# Designing a minibinder for a mixed polar and hydrophobic site

The site on this target, a ferritin/DPS domain-containing protein from Planctomycetota, posed a problem of mixed chemistry. A leucine, a phenylalanine and a proline offered hydrophobic surface, flanked by aspartates and an arginine. A binder had to cover the greasy groups without leaving nearby charges stripped of both water and partners.

Target sequence: MEDVCELLNDLLVIENRSLPMYLASARPWSGPEGAAAQAELSKIAVDQRRIVDILGGLIVSRGGMVDMGEFPMEFTDLHDLSVSFVLPQIIRRQRSDIVNIQRIAEQLSSDVACRSIAEEALGSAKGHLELLEELASARTVA

Starting binder sequence: GMEEIRKELVEKVKEIREKYGDKLTELEREDHKLDLIEEFYSKLKKNGITDNEEIEKMFREVLKDL

Structure prediction before any mutation:
């Protein structure tokens, strides 16, 4: 599969149905020690929504149909636990998403605009991972 | 109940420690911990155990040995 619109939809689903997107939308309770992590999840969700919007426009402009995807069912188990407790799981899934985003970006070499947004998504995801790792490290040091 | 599932988790931790000893990297240990959390949280919910504070406490206490 090398169709540009299929690749863009794969990337859109990663961004739109990530664990940060889920937890930012589903959280009624985060606990006092999880407040910084919850704030970071909200910022990540805003960043990812912007990329989803750009991807949707690119897909439509290339004659494709947008596929918003579905959240994995196992995410429903995680929103009942404290954000600080699931932070390592968030980090592990972020690492997996980065690998998949990089693979997609490499396959978009023939379309400058699509490759450019995929590279922006990759850089953003790496920055988010670093912040999440700093939050996890700061919590264990104190 | 919860005590039976806790004992099963303790046995799984012992099995991993016996299989690998102290040769796991920090990242590999974390992966094992996260896998165990996923498996055993599902078991706890299926058995009607929903006190998440006690569940988190159990995981922290047992998995620190890994």
């Amino acid at each position: 599969m090398e169709d540009v619109c299929e690749l863009l939809n794969d990337l859109l689903v990663i961004e739109n149905r990530s664990l940060p997107m889920y937890l930012a939308s589903a959280r009624p309770w985060s606990g006092p020690e999880g407040a910084a992590a919850q704030a970071e999840l909200s910022k990540i969700a805003v960043d990812q929504r912007r990329i989803v919007d750009i991807l949707g426009g690119l897909i439509v402009s290339r004659g494709g149909m947008v596929d918003m995807g579905e959240f994995p069912m196992e995410f429903t188990d995680l929103h009942d636990l404290s954000v600080s407790f699931v932070l390592p799981q968030i980090i592990r899934r972020q690492r997996s998403d980065i690998v998949n985003i990089q693979r997609i970006a490499e396959q978009l070499s023939s379309d400058v605009a699509c490759r450019s947004i995929a590279e922006e998504a990759l850089g953003s995801a790496k920055g988010h991972l670093e912040l999440l790792e700093e939050l996890a490290s700061a919590r264990t040091v104190a | 109940g919860m005590e039976e599932i806790r004992k099963e988790l303790v046995e799984k931790v012992k099995e991993i420690r016996e299989k690998y000893g102290d040769k796991l990297t920090e990242l590999e240990r974390e992966d094992h911990k996260l896998d165990l959390i996923e498996e055993f949280y599902s078991k706890l919910k299926k058995n009607g155990i929903t006190d998440n504070e006690e569940i988190e406490k159990m995981f922290r206490e047992v998995l620190k040995d890994l």

Every structure here, and every gain, loss or lack of change, was estimated by computation rather than measured.

The 66-residue binder began by presenting its second and third helices. Its Leu34, Ile37, Tyr41 and Phe59 together covered the target's Leu81, Phe85 and Pro88. Binder Asp31, Asp35 and Glu38 paired with target Arg92, binder Lys45 paired with target Asp77 and Asp80, and binder Glu56 hydrogen-bonded to Ser82 in a target loop. Throughout, residues numbered above 66 belong to the target and the rest to the binder. The baseline means the best design so far.

## Trial 1

Swapping leucine 27 to phenylalanine and leucine 34 to serine was computed to be strongly unfavorable. Leu27 had only grazed target Arg95, whereas Leu34 had rested against Pro88, Gln89 and Arg92. The variant could not be placed reliably on the target. Losing hydrophobic bulk at position 34 was a plausible cause, though neither swap was isolated.

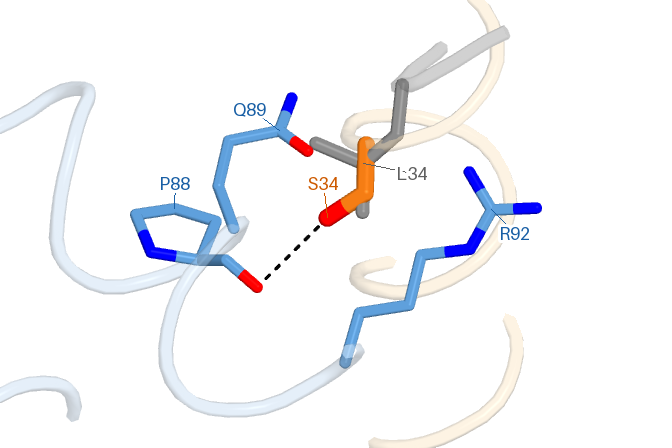
Leucine 34 to serine near target Pro88, Gln89 and Arg92, with the old side chain gray, the new one orange and target residues blue. In every panel, a dashed line is a polar contact in that particular model; only those that persist from model to model count as bonds in the text.

## Trial 2

A variant changing asparagine 52 to tryptophan, glutamate 56 to glycine and arginine 60 to glutamate greatly underperformed in silico, yielding no dependable complex. The original third-helix residues had hydrogen-bonded to target Asp80 and Ser82 and touched Leu81 and Phe85. Together, the swaps probably dismantled this hold on the loop.

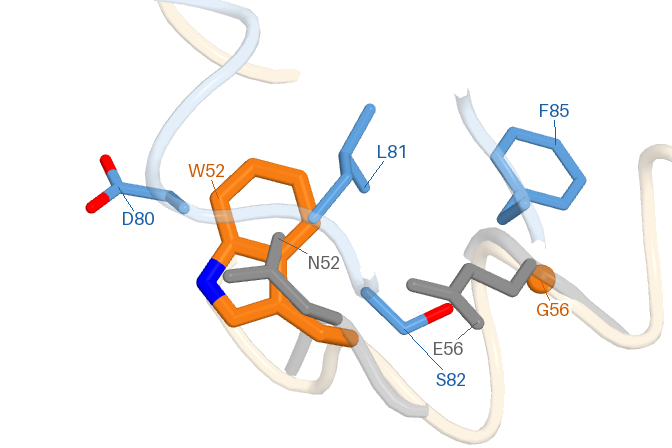
Asparagine 52 to tryptophan and glutamate 56 to glycine, beside target Asp80, Leu81, Ser82 and Phe85.

## Trial 3

Changing glutamate 30 to glutamine and glutamate 56 to aspartate was computed to be highly unfavorable, leaving the binder's position uncertain. Glu30 had scarcely reached target Pro88. Aspartate kept the charge at position 56 but, being one carbon shorter, may have fallen short of Ser82.

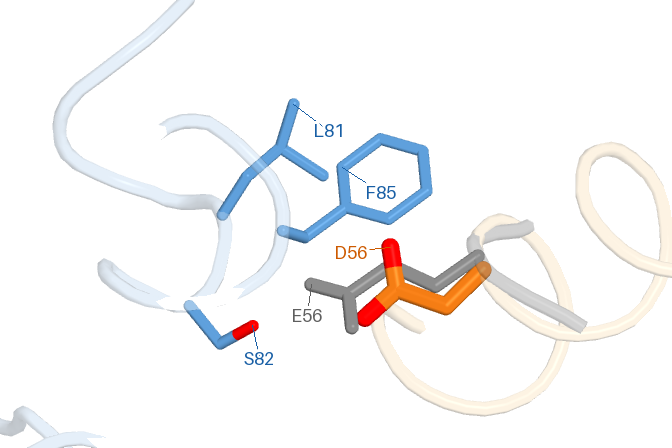
Glutamate 56 to aspartate, beside target Leu81, Ser82 and Phe85.

## Trial 4

The single swap of leucine 34 to phenylalanine underperformed by a wide margin in silico. No trustworthy arrangement emerged, suggesting that the space against target Pro88, Gln89 and Arg92 suited a branched aliphatic chain better than a rigid aromatic ring.

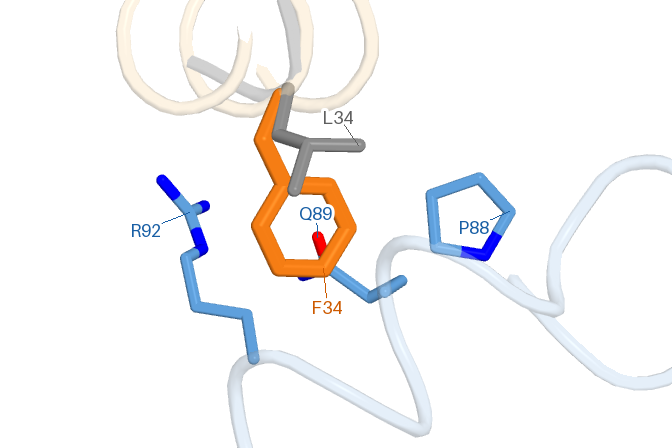
Leucine 34 to phenylalanine, with target Pro88, Gln89 and Arg92.

## Trial 5

Together, tyrosine 41 to histidine, lysine 45 to glutamate and glutamate 56 to histidine were computed to be strongly unfavorable. Tyr41 had touched target Asp77 and Leu81, and the new contacts were unresolved. Reversing the charge at position 45 probably repelled Asp77 and Asp80, while the Ser82 hydrogen bonds were also at risk.

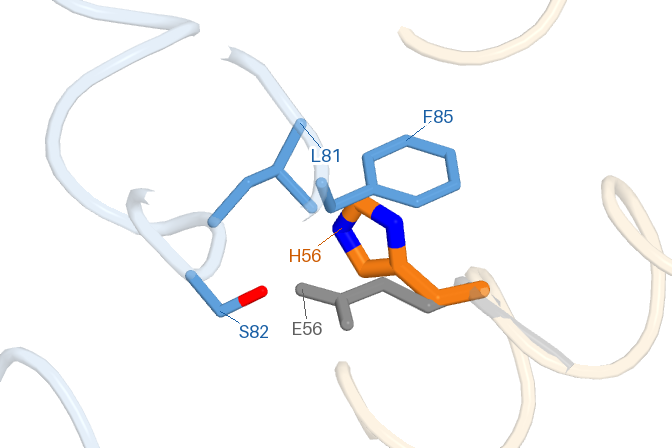
Glutamate 56 to histidine, near target Leu81, Ser82 and Phe85.

## Trial 6

Swapping aspartate 35 to glutamate, glutamate 56 to glutamine and arginine 60 to lysine made the design underperform severely in silico, without a reliable fit. The original residues had contacted target Arg92, the Ser82 loop and Phe85, respectively. These conservative swaps may have upset the reach or charge those contacts needed.

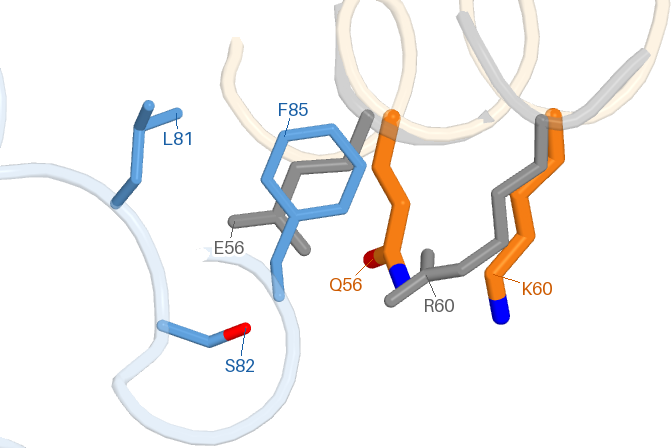
Glutamate 56 to glutamine and arginine 60 to lysine, with target Leu81, Ser82 and Phe85.

## Trial 7

The combination of leucine 34 to isoleucine, serine 42 to arginine and asparagine 52 to serine outperformed the starting design in silico. Ile34 kept leucine's contacts, and Ser52 kept the hydrogen bond to the target Asp80 backbone while losing contact with Leu81. Arg42 formed a salt bridge with Asp77, where serine had lacked a steady partner. That bridge may have helped, although it was not tested alone. All three swaps entered the baseline.

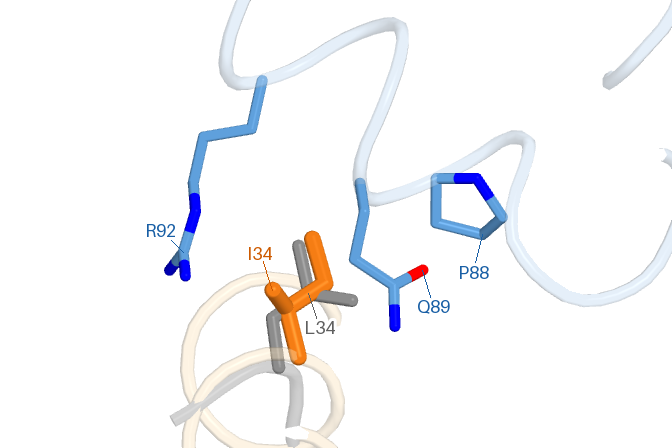
Leucine 34 to isoleucine, beside target Pro88, Gln89 and Arg92.

## Trial 8

Changing isoleucine 34 to alanine and glutamate 56 to phenylalanine was computed to be very unfavorable, and no credible complex resulted. Alanine offered little surface to target Pro88, and a phenylalanine ring could not replace the hydrogen bonds to Ser82. Either loss might have been responsible.

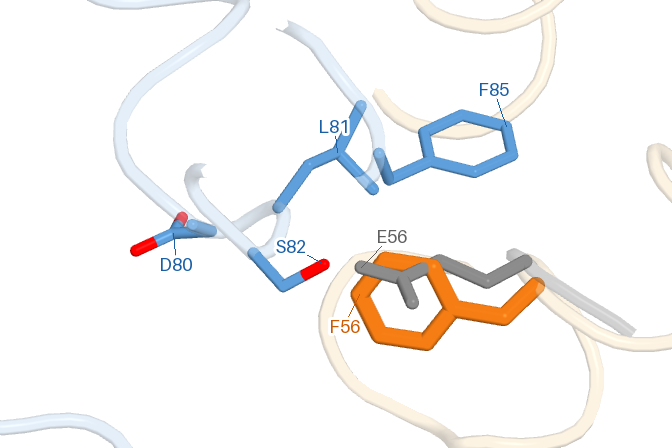
Glutamate 56 to phenylalanine, near target Asp80, Leu81, Ser82 and Phe85.

## Trial 9

With glutamate 30 to aspartate and tyrosine 41 to glutamate, the design greatly underperformed in silico and could not be positioned with confidence. Glu30 had been peripheral, but Tyr41 had lain against target Asp77 and Leu81, so an acid there plausibly introduced repulsion.

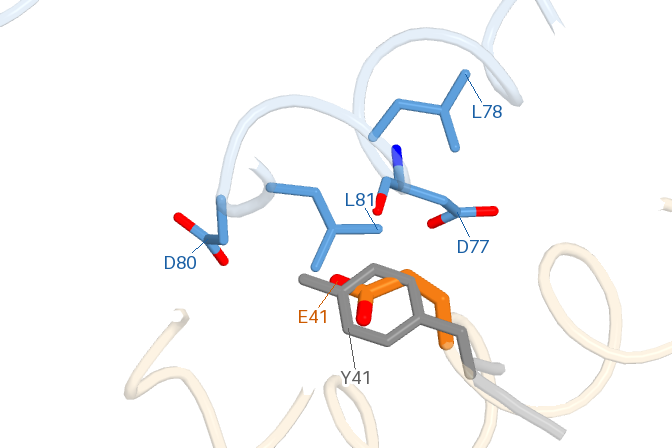
Tyrosine 41 to glutamate, with target Asp77, Leu78, Asp80 and Leu81.

## Trial 10

Swapping tyrosine 41 to valine was computed to be favorable, and the variant became the baseline. Valine still touched target Asp77 but no longer Leu81. Binder Ile55 now met Leu81, and Lys45 settled against Asp77, while Ser52 lost its hydrogen bond to Asp80 and Glu56 its contact with Leu81. The smaller, uncharged side chain may have let the helices sit more comfortably.

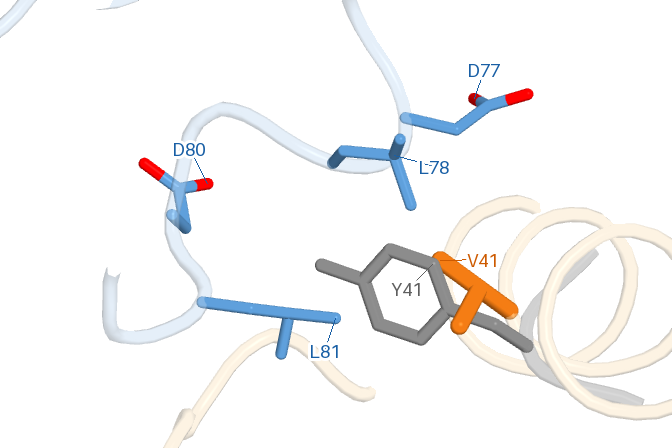
Tyrosine 41 to valine, with target Asp77, Leu78, Asp80 and Leu81.

## Trial 11

Leucine 27 to glutamate, paired with glutamate 54 to isoleucine, outperformed the baseline in silico, and both swaps were kept. The faint contact with target Arg95 disappeared, and neither new residue touched the target steadily. The contacts did not explain this gain.

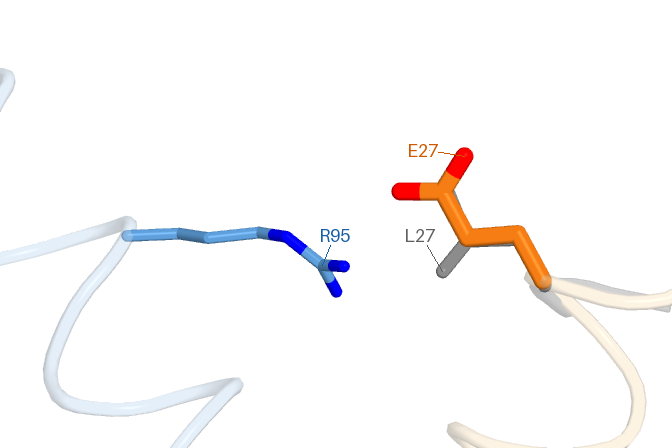
Leucine 27 to glutamate, near target Arg95.

## Trial 12

Changing glutamate 38 to isoleucine was computed to be roughly neutral, so the baseline stood. A salt bridge with target Arg92 gave way to contact with Gln89. The trade may have been even because binder Asp31 and Asp35 remained available to that arginine.

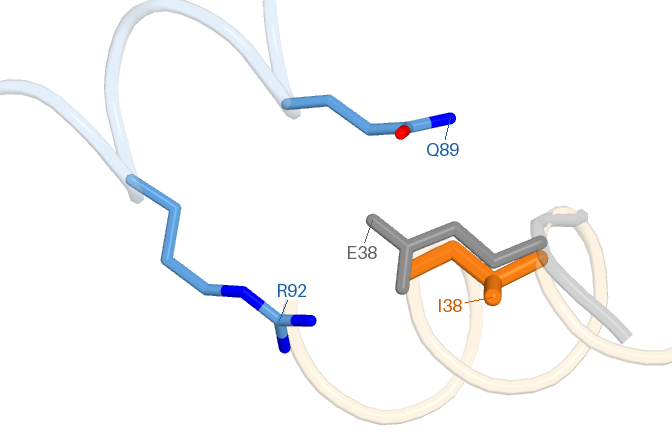
Glutamate 38 to isoleucine, beside target Gln89 and Arg92.

## Trial 13

A variant with glutamate 30 to lysine, isoleucine 34 to tyrosine and lysine 45 to arginine underperformed heavily in silico, with no dependable placement. In the baseline, Glu30 and Ile34 had both met target Pro88, while Lys45 had engaged Asp77 and Asp80. Tyrosine may have fitted poorly, as phenylalanine seemed to, but the other swaps could have contributed.

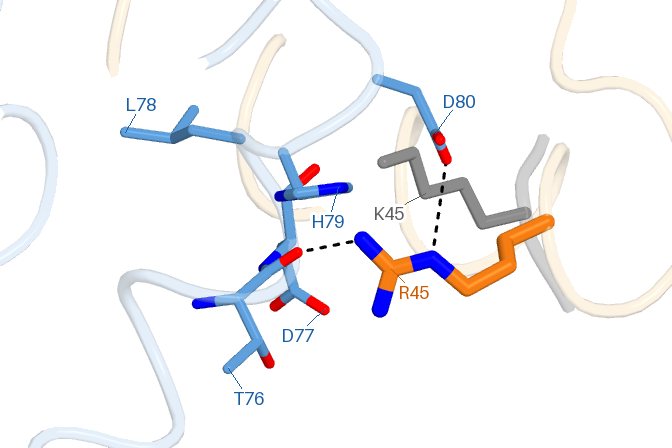
Lysine 45 to arginine, alongside target Thr76 through Asp80.

## Trial 14

On its own, glutamate 56 to methionine was computed to be strongly unfavorable. Methionine lay against target Leu81, Ser82 and Phe85 but lacked glutamate's hydrogen bonds to the Ser82 backbone and side chain. Elsewhere, binder Glu38 gained a salt bridge with Arg93, and Ser52 lost a contact with Leu81. Nonpolar contact apparently could not replace those hydrogen bonds, consistent with every other variant at position 56.

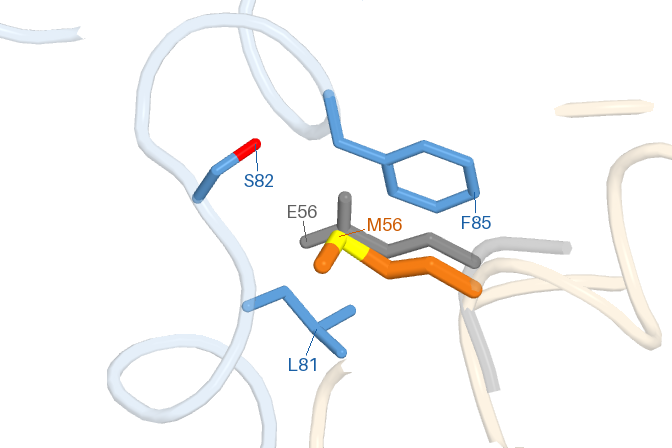
Glutamate 56 to methionine, with target Leu81, Ser82 and Phe85.

## Trial 15

Swapping glutamate 30 to aspartate, isoleucine 34 to arginine and glutamate 38 to arginine gave a design that greatly underperformed in silico. Its contacts could not be established. Ile34 and Glu38 had both engaged target Arg92, so the new arginines probably crowded positive charges together.

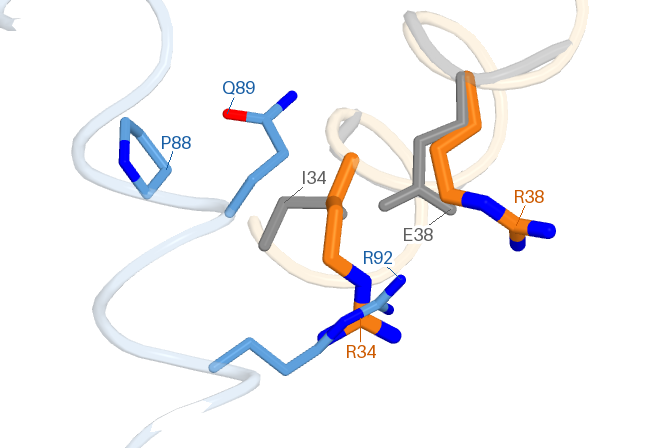
Isoleucine 34 to arginine and glutamate 38 to arginine, near target Pro88, Gln89 and Arg92.

## Trial 16

Isoleucine 37 to threonine and glutamate 38 to isoleucine were together computed to be favorable, and both joined the baseline. Thr37 stayed against target Phe85, while Ile38 again traded Arg92 for Gln89. Binder Val41 gained contact with Phe85, Val41 and Lys45 lost close packing with Asp77, and Ile34 left Gln89. Since Ile38 alone had been neutral, threonine appeared to supply the gain, at least in its company.

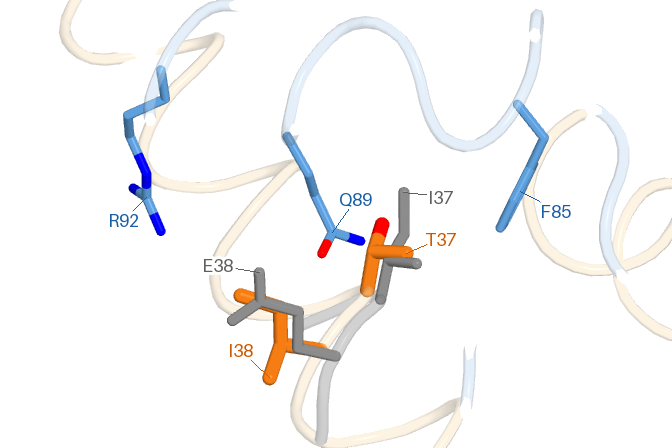
Isoleucine 37 to threonine and glutamate 38 to isoleucine, with target Phe85, Gln89 and Arg92.

## Trial 17

Changing arginine 42 to phenylalanine and serine 52 to asparagine was computed to be highly unfavorable, leaving the complex uncertain. Arg42 had paired with target Asp77, and Ser52 had touched Leu81. Because the starting design had accommodated Asn52, the lost salt bridge seemed the likelier cause, though this was not isolated.

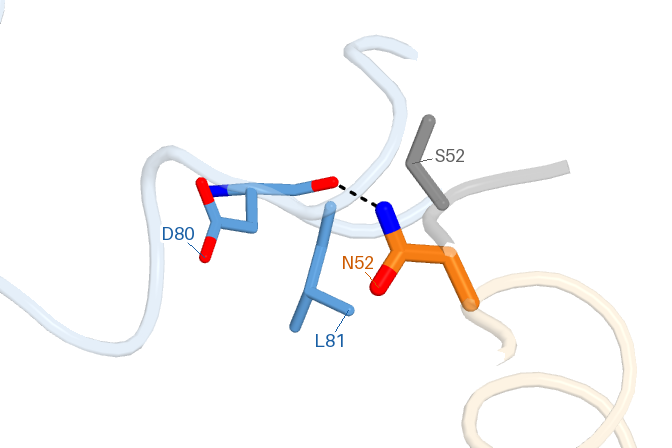
Serine 52 to asparagine, beside target Asp80 and Leu81.

## What this target wants from a binder

The best design emerged from trial 16, carried the swaps of trials 7, 10, 11 and 16, and far outperformed the start in silico.

Final binder sequence: GMEEIRKELVEKVKEIREKYGDKLTEEEREDHKIDLTIEFVRKLKKNGITDSEIIEKMFREVLKDL

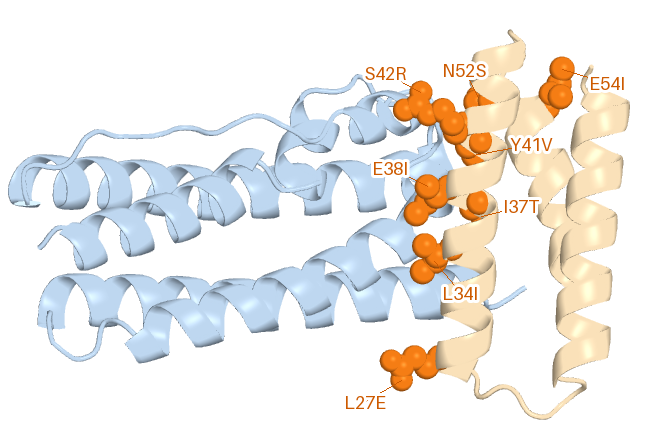
The final complex, with the target pale blue, the binder pale orange and side chains that differ from the start as orange spheres.

The predictions favored a largely hydrophobic center, with binder Thr37, Val41, Ser52, Ile55 and Phe59 covering target Leu81 and Phe85. They favored a branched aliphatic residue at position 34 against Pro88 and Arg92, and accepted isoleucine at 38 against Gln89. Around that center lay complementary polar groups: Asp31 and Asp35 for target Arg92, Arg42 and Lys45 for target Asp77 and Asp80, and Glu56 for target Ser82.

The clearest predicted penalties came from phenylalanine at position 34 and from giving up glutamate at 56. Combined swaps also argued, less directly, against very small residues at 34, acids facing the target's aspartates, and positive charges facing its Arg92.